The target was a MarR family DNA-binding transcriptional regulator from Paenibacillus. Its site was a largely helical surface, where leucine, isoleucine and aromatic side chains lay among charged and polar ones.

Target sequence: MPKQALPKSVYEQLAEFRYTLRKFIHFSECAAREMGLTPQQHQLLLAIQGYPGRDYATISELAERLQVTHHACVGLATRCGQSELVARRPNPDDARSVHLTLTPKGLELLERLSAVHLQQIQDLQLIMPSPPNA

The starting design was a 74-residue minibinder that met this site with two helices: VDELFRAYAVAFEGMKRAARLLRRMIKEENDPDSLRFLQAVYADVLEVVDLMERDLREDGRLRARERAANGEPQ

Here is the predicted structure of the unmutated complex.
């Protein structure tokens, strides 16, 4: 018997849905942590590799893409460099800036994390190996 | 792998639809407790959407790299 603005069955469905979402989020965070990545480091690697039209970017470009300050982006890039996930190369068009690229290790980690997420698809209630009305 | 990727892309589109539906439900909800609950679900949906979008972008880069390796340049 409903006693709320939303029917109880809707609350039950959304709560179960949310529980599944929280499990997926938690799994993703744990997988990244096991690979030595914070969520921010993961975002930086994706921003470099997915930069439109090329696979490198400057700090200023990445700060804009990530919506962080230039200083925050420098710190993030430094930490990724210390983990050997990104490399800095001279920018031939501006000696005061550098191009950030992924190392082979950085690219490998991105590929592994995405593969792990794809394997999780069957464990989520809304993601199935085939359509629900197959 | 292609079947799993397609299932992931379908789930991603479904998750985006869920986000739109939840946003409409939030705009129409007047009960404070129901509203708070809907907003919490919406936030979690958006977090999952963001993760899936990142994965699908990376897979697109993998396909481009695979095309280059197979001699499919422009």
């Amino acid at each position: 018997m409903p006693k709320q603005a939303l029917p109880k069955s809707v609350y039950e469905q959304l709560a179960e849905f949310r529980y599944t979402l929280r499990k997926f989020i938690h799994f993703s965070e744990c997988a990244a942590r096991e690979m030595g990545l914070t969520p921010q480091q993961h975002q930086l690697l994706l921003a470099i590799q997915g930069y439109p039209g090329r696979d490198y970017a400057t700090i200023s470009e990445l700060a804009e893409r990530l919506q962080v300050t230039h200083h925050a982006c420098v710190g993030l890039a430094t930490r990724c460099g210390q983990s050997e996930l990104v490399a800095r190369r001279p920018n031939p068009d501006d000696a005061r800036s550098v191009h950030l690229t992924l190392t082979p290790k950085g690219l490998e980690l991105l590929e592994r994390l995405s593969a792990v997420h794809l394997q999780q698809i069957q464990d989520l209630q809304l993601i199935m190996p085939s359509p629900p009305n197959a | 792998v292609d079947e799993l990727f397609r299932a992931y892309a379908v789930a991603f589109e479904g998750m985006k639809r869920a986000a739109r539906l939840l946003r409409r439900m939030i705009k129409e909800e007047n009960d404070p407790d129901s509203l708070r609950f809907l907003q919490a679900v919406y936030a979690d949906v958006l977090e999952v959407v963001d993760l899936m979008e990142r994965d699908l972008r990376e897979d697109g880069r993998l396909r481009a790299r695979e095309r280059a390796a197979n001699g499919e340049p422009q």

All structures and outcomes described here came from computation, and none was measured experimentally.

The binder mutation Y8I was predicted to weaken binding relative to the starting design. Tyr8, in the first helix, had rested against the target's Leu118 and Ile121. The mutant could not be placed reliably on the target, so its contacts were unknown, but a short, branched isoleucine may have lacked the reach of the ring.

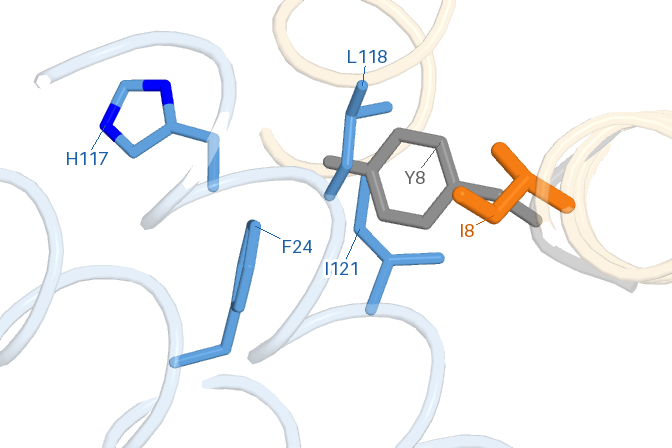
Y8I beside target Phe24, His117, Leu118 and Ile121, with the old side chain gray, the new one orange and target residues blue. These views use one predicted model apiece and draw its polar contacts as dashes; the discussion ignores those that don't recur across predictions.

Together, F37I and V45I in the second helix also weakened predicted binding. Phe37 had covered target Tyr11, Leu14 and Ala15, while Val45 had met target Phe17 and Leu21. Both replacements were hydrophobic, yet no dependable model of the complex emerged, and their effects could not be separated.

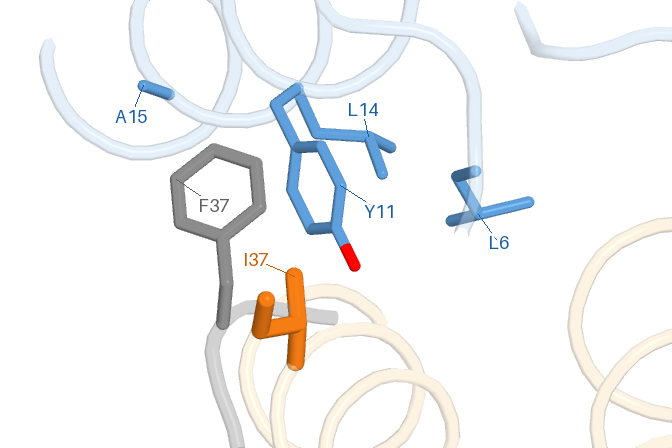
F37I with target Leu6, Tyr11, Leu14 and Ala15.

R54G was predicted to strengthen binding and was carried forward. Arg54, in the second helix, had lain against target Gln43 and Leu46, whereas glycine only grazed Leu46. Elsewhere, binder Asp44 gained contact with target Ile25 and binder Asp55 with target Ser114, while binder Leu51 drew away from target Phe24. Removing a bulky side chain may have let the helix settle differently, outweighing glycine's usual cost to helix stability.

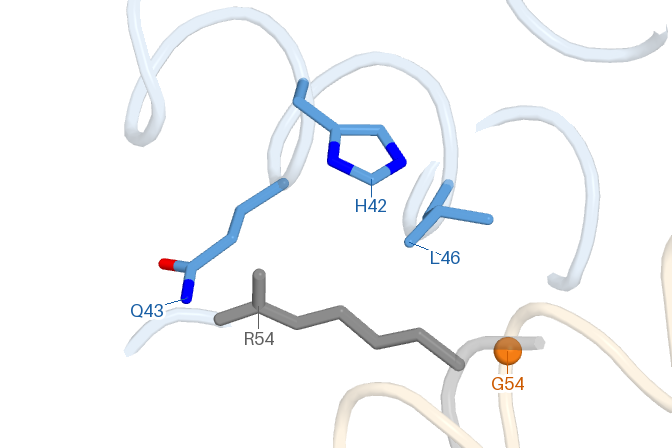
R54G with target His42, Gln43 and Leu46.

D31Q left predicted binding about level with the best design so far and was not kept. Asp31, in a binder loop, had touched target Ala5, which glutamine scarcely reached. This peripheral contact appeared to contribute little.

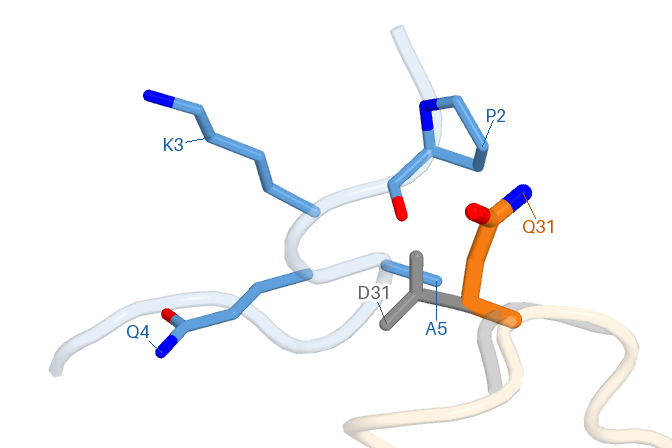
D31Q with target Pro2, Lys3, Gln4 and Ala5, the old binder superimposed on the new pose.

Predicted binding hardly changed with V48M, so valine stayed. Both side chains reached from the second helix to target Leu21, Phe24 and Ile25, suggesting that flexible methionine could adapt to this hydrophobic patch. Binder Met15 lost contact with target Met128, and binder Asp44 with target Leu21 and Ile25, at no evident net cost.

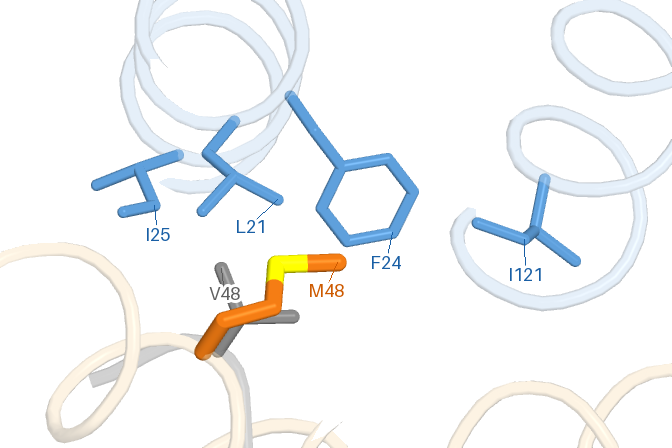
V48M with target Leu21, Phe24, Ile25 and Ile121.

The combination of A18I and D55I was predicted to weaken binding greatly. Ala18, in the first helix, had sat against target Phe17, and Asp55, in the second, had hydrogen-bonded to target Ser114 and His117. The mutant's placement was uncertain. Isoleucine could have crowded the first site and its side chain could not supply hydrogen bonds at the second, but neither mutation was tested alone.

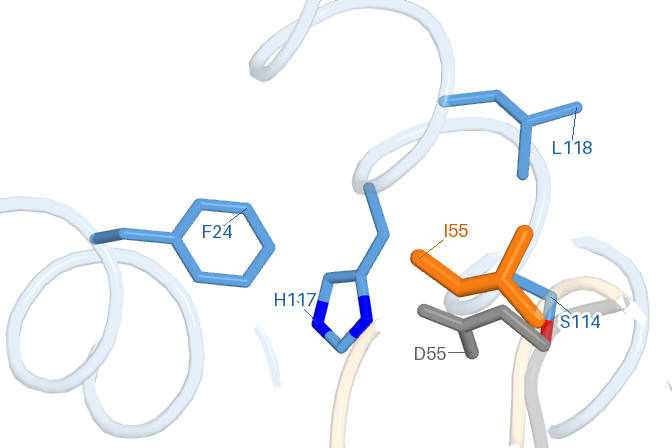
D55I with target Phe24, Ser114, His117 and Leu118, the mutant superimposed on the earlier design's pose.

A7E with L51Q made no appreciable difference to predicted binding, and neither was retained. Both original residues had made only glancing contacts. In the first helix, Glu7 formed a hydrogen bond to target Gln122. In the second, Gln51 formed one to target Gln43 and leaned on target His117, while binder Arg61 lost its bond to the backbone of target Gln49. The new bonds may have done little more than repay that loss and the cost of displacing water.

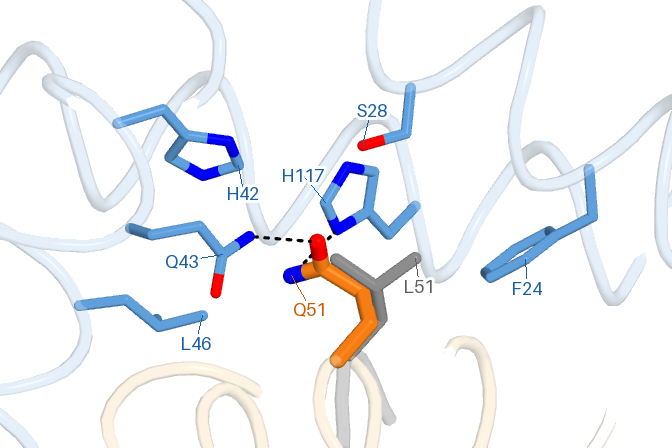
L51Q with target Phe24, Ser28, His42, Gln43, Leu46 and His117.

E58V was predicted to strengthen binding greatly, and it joined R54G in the best design so far. Glu58, in the second helix, had contacted target Leu110 and Glu111, placing two negative charges close together. Valine kept both neighbours and added target Gln49 and Ser114. Binder Phe5 also gained contact with target Leu118, and binder Leu51 with target Phe24 and His117, although binder Met15 and Asp44 parted from target Met128 and Ile25, respectively. Relief of charge repulsion, together with a snugger nonpolar fit, probably explained the gain.

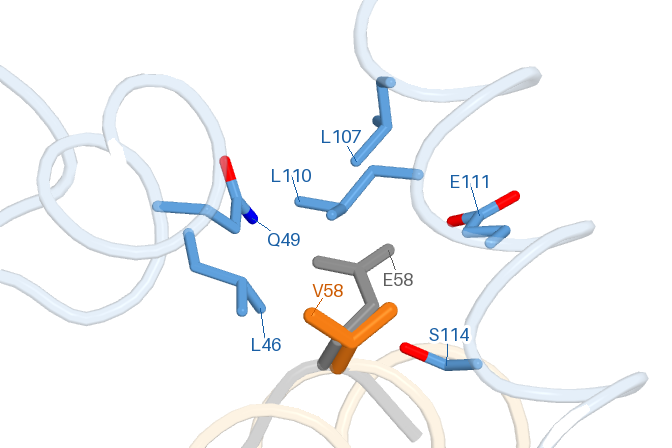
E58V with target Leu46, Gln49, Leu107, Leu110, Glu111 and Ser114.

With N30E, predicted binding stayed much the same, and the mutation was set aside. Either loop residue merely brushed target Met1, Pro2 and Lys3, and glutamate formed no salt bridge with the lysine. A new contact between binder Arg57 and target Pro52 brought no clear benefit.

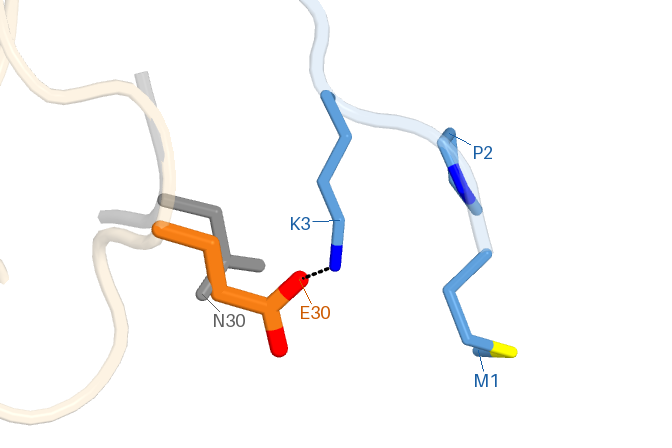
N30E with target Met1, Pro2 and Lys3.

V1M and R61S together strengthened predicted binding, and both were carried forward. The binder's first residue had no persistent target contact as either valine or methionine. Arg61, in the second helix, had hydrogen-bonded to the backbone of target Gln49, whereas serine found no lasting partner. The contacts did not explain the improvement, and neither mutation could be credited alone.

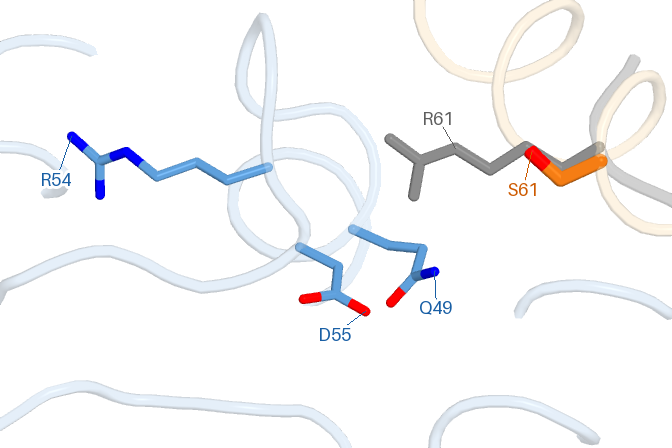
R61S with target Gln49, Arg54 and Asp55.

L4E had little effect on predicted binding and was not adopted. Leu4, early in the first helix, had rested on target Gln119 and Gln122, while glutamate only skimmed these and Leu118. The position was probably exposed enough to accept a charge.

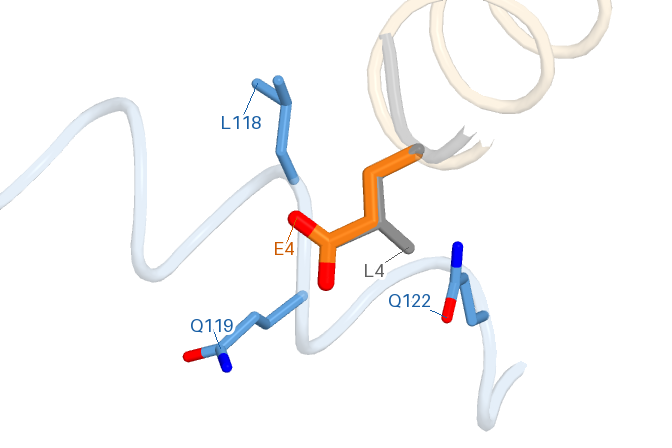
L4E with target Leu118, Gln119 and Gln122.

R57K was predicted neither to strengthen nor to weaken binding appreciably, so arginine remained. Lysine preserved the hydrogen bond from the second helix to the backbone of target Gly50, but gave up arginine's packing against target Gly50 and Pro52. Either long, basic donor appeared to serve beside this loop.

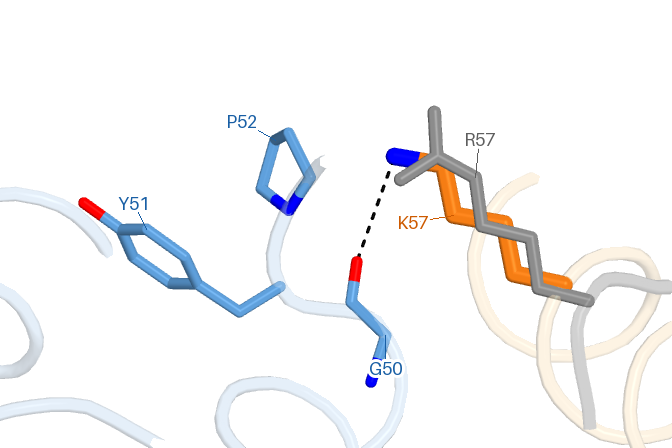
R57K with target Gly50, Tyr51 and Pro52.

Y8F was predicted to weaken binding sharply. In the best design so far, Tyr8 contacted target Phe24, His117, Leu118 and Ile121. Phenylalanine kept only the last two, and binder Leu51 also lost target Phe24 and His117. Since the two side chains differ only by a hydroxyl, that group probably helped to seat this cluster, although no hydrogen bond from it was identified.

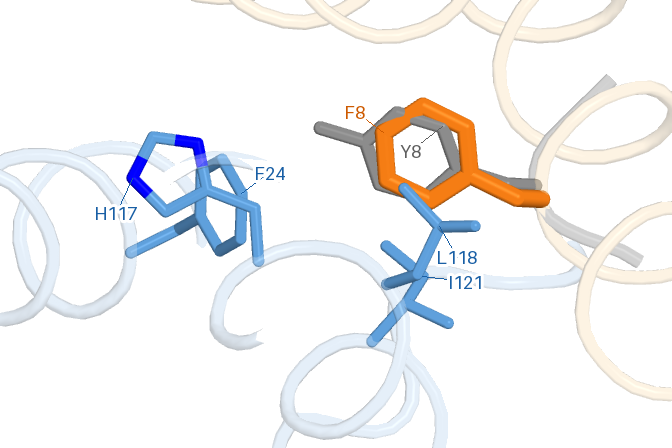
Y8F with target Phe24, His117, Leu118 and Ile121.

Predicted binding weakened with D44A. Asp44, in the second helix, had formed salt bridges with target Arg18 and Arg22, which alanine exchanged for a nonpolar contact with target Leu21. Binder Ala40 and Val41 gained contacts with target Arg18 and Leu14, respectively, but other packing was lost, and binder Arg57 came near the like charge of target Arg65. The added packing apparently could not replace the charge pairing.

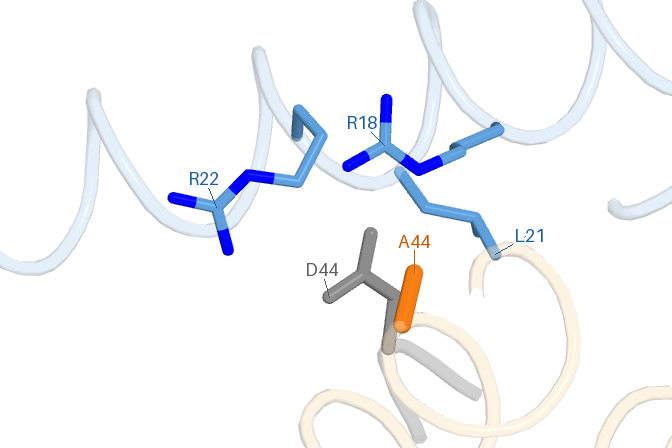
D44A with target Arg18, Leu21 and Arg22.

The mutant carrying V48F and D59Y, both in the second helix, was predicted to bind more weakly. Phenylalanine retained valine's contacts with target Leu21 and Phe24 but lost Ile25, while residue 59 met target Leu118 before and after. A rigid ring may have fitted position 48 less well than valine or methionine, though D59Y could also have been responsible.

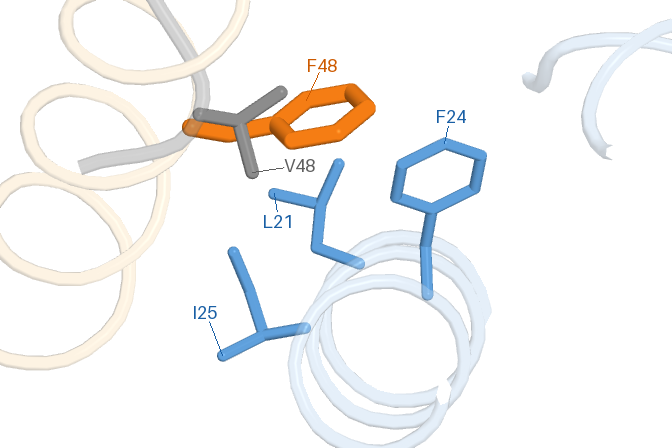
V48F with target Leu21, Phe24 and Ile25.

F37V left predicted binding essentially unchanged and was not kept. Valine held on to target Tyr11 but not Leu14 or Ala15. Binder Val41 picked up target Leu14, and binder Asp44 target Leu21, perhaps in compensation. An aromatic ring thus seemed dispensable here, which hinted that V45I had contributed to the earlier loss with F37I, although that mutant had a different background.

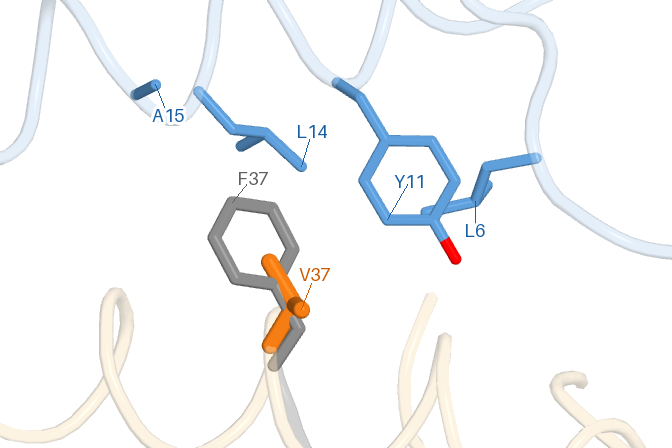
F37V with target Leu6, Tyr11, Leu14 and Ala15.

No clear shift in predicted binding followed F5Y, and phenylalanine was retained. Both rings extended from the first helix to target Leu118, and the added hydroxyl found no hydrogen-bonding partner on the target.

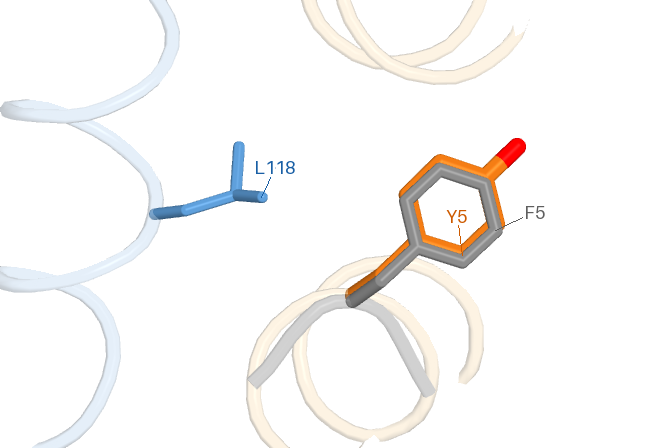
F5Y with target Leu118.

Y8S combined with V48L was predicted to weaken binding greatly. Serine hydrogen-bonded to the backbone of target Leu118 but gave up tyrosine's packing against target Phe24, His117, Leu118 and Ile121. Leucine at position 48 kept target Phe24 and lost Leu21 and Ile25, while binder Asp55 gained contact with target Leu118. The result agreed with the other Tyr8 replacements, but packing had eroded at both positions and the loss could not be assigned to one.

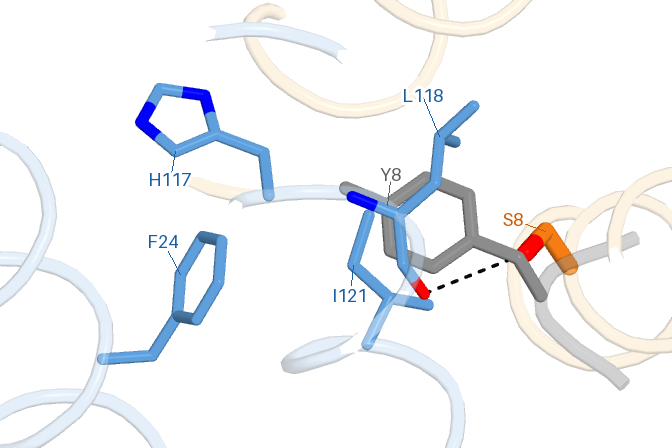
Y8S with target Phe24, His117, Leu118 and Ile121.

The best design overall carried V1M, R54G, E58V and R61S, and was predicted to bind far more strongly than the start, with a confidently modelled interface.

Final sequence: MDELFRAYAVAFEGMKRAARLLRRMIKEENDPDSLRFLQAVYADVLEVVDLMEGDLRVDGSLRARERAANGEPQ

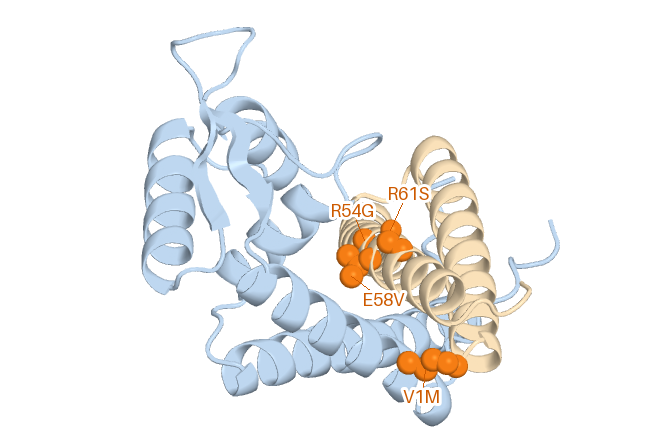
The final complex, with the target pale blue, the binder pale orange and the side chains that differ from the start as orange spheres.

The predictions favored a binder that covered the target's hydrophobic surface and respected the charges around it. Binder position 8 called for tyrosine against target Phe24, His117, Leu118 and Ile121. Position 44 was best served by an acidic side chain facing target Arg18 and Arg22, and position 58 by a compact nonpolar one beside target Leu110 and Glu111. Glycine was preferred to arginine at 54, and either valine or methionine suited 48. Binder Ala18 and Val45 against target Phe17, and binder Asp55 bonded to target Ser114 and His117, appeared worth keeping, as did binder Met1 and Ser61, though this evidence came only from paired mutations. Binder positions 4, 5, 7, 30, 31, 37, 51 and 57 tolerated the replacements tried. The predictions argued against replacing Tyr8, even with phenylalanine, removing the charge at 44, or placing a negative charge at 58 beside target Glu111.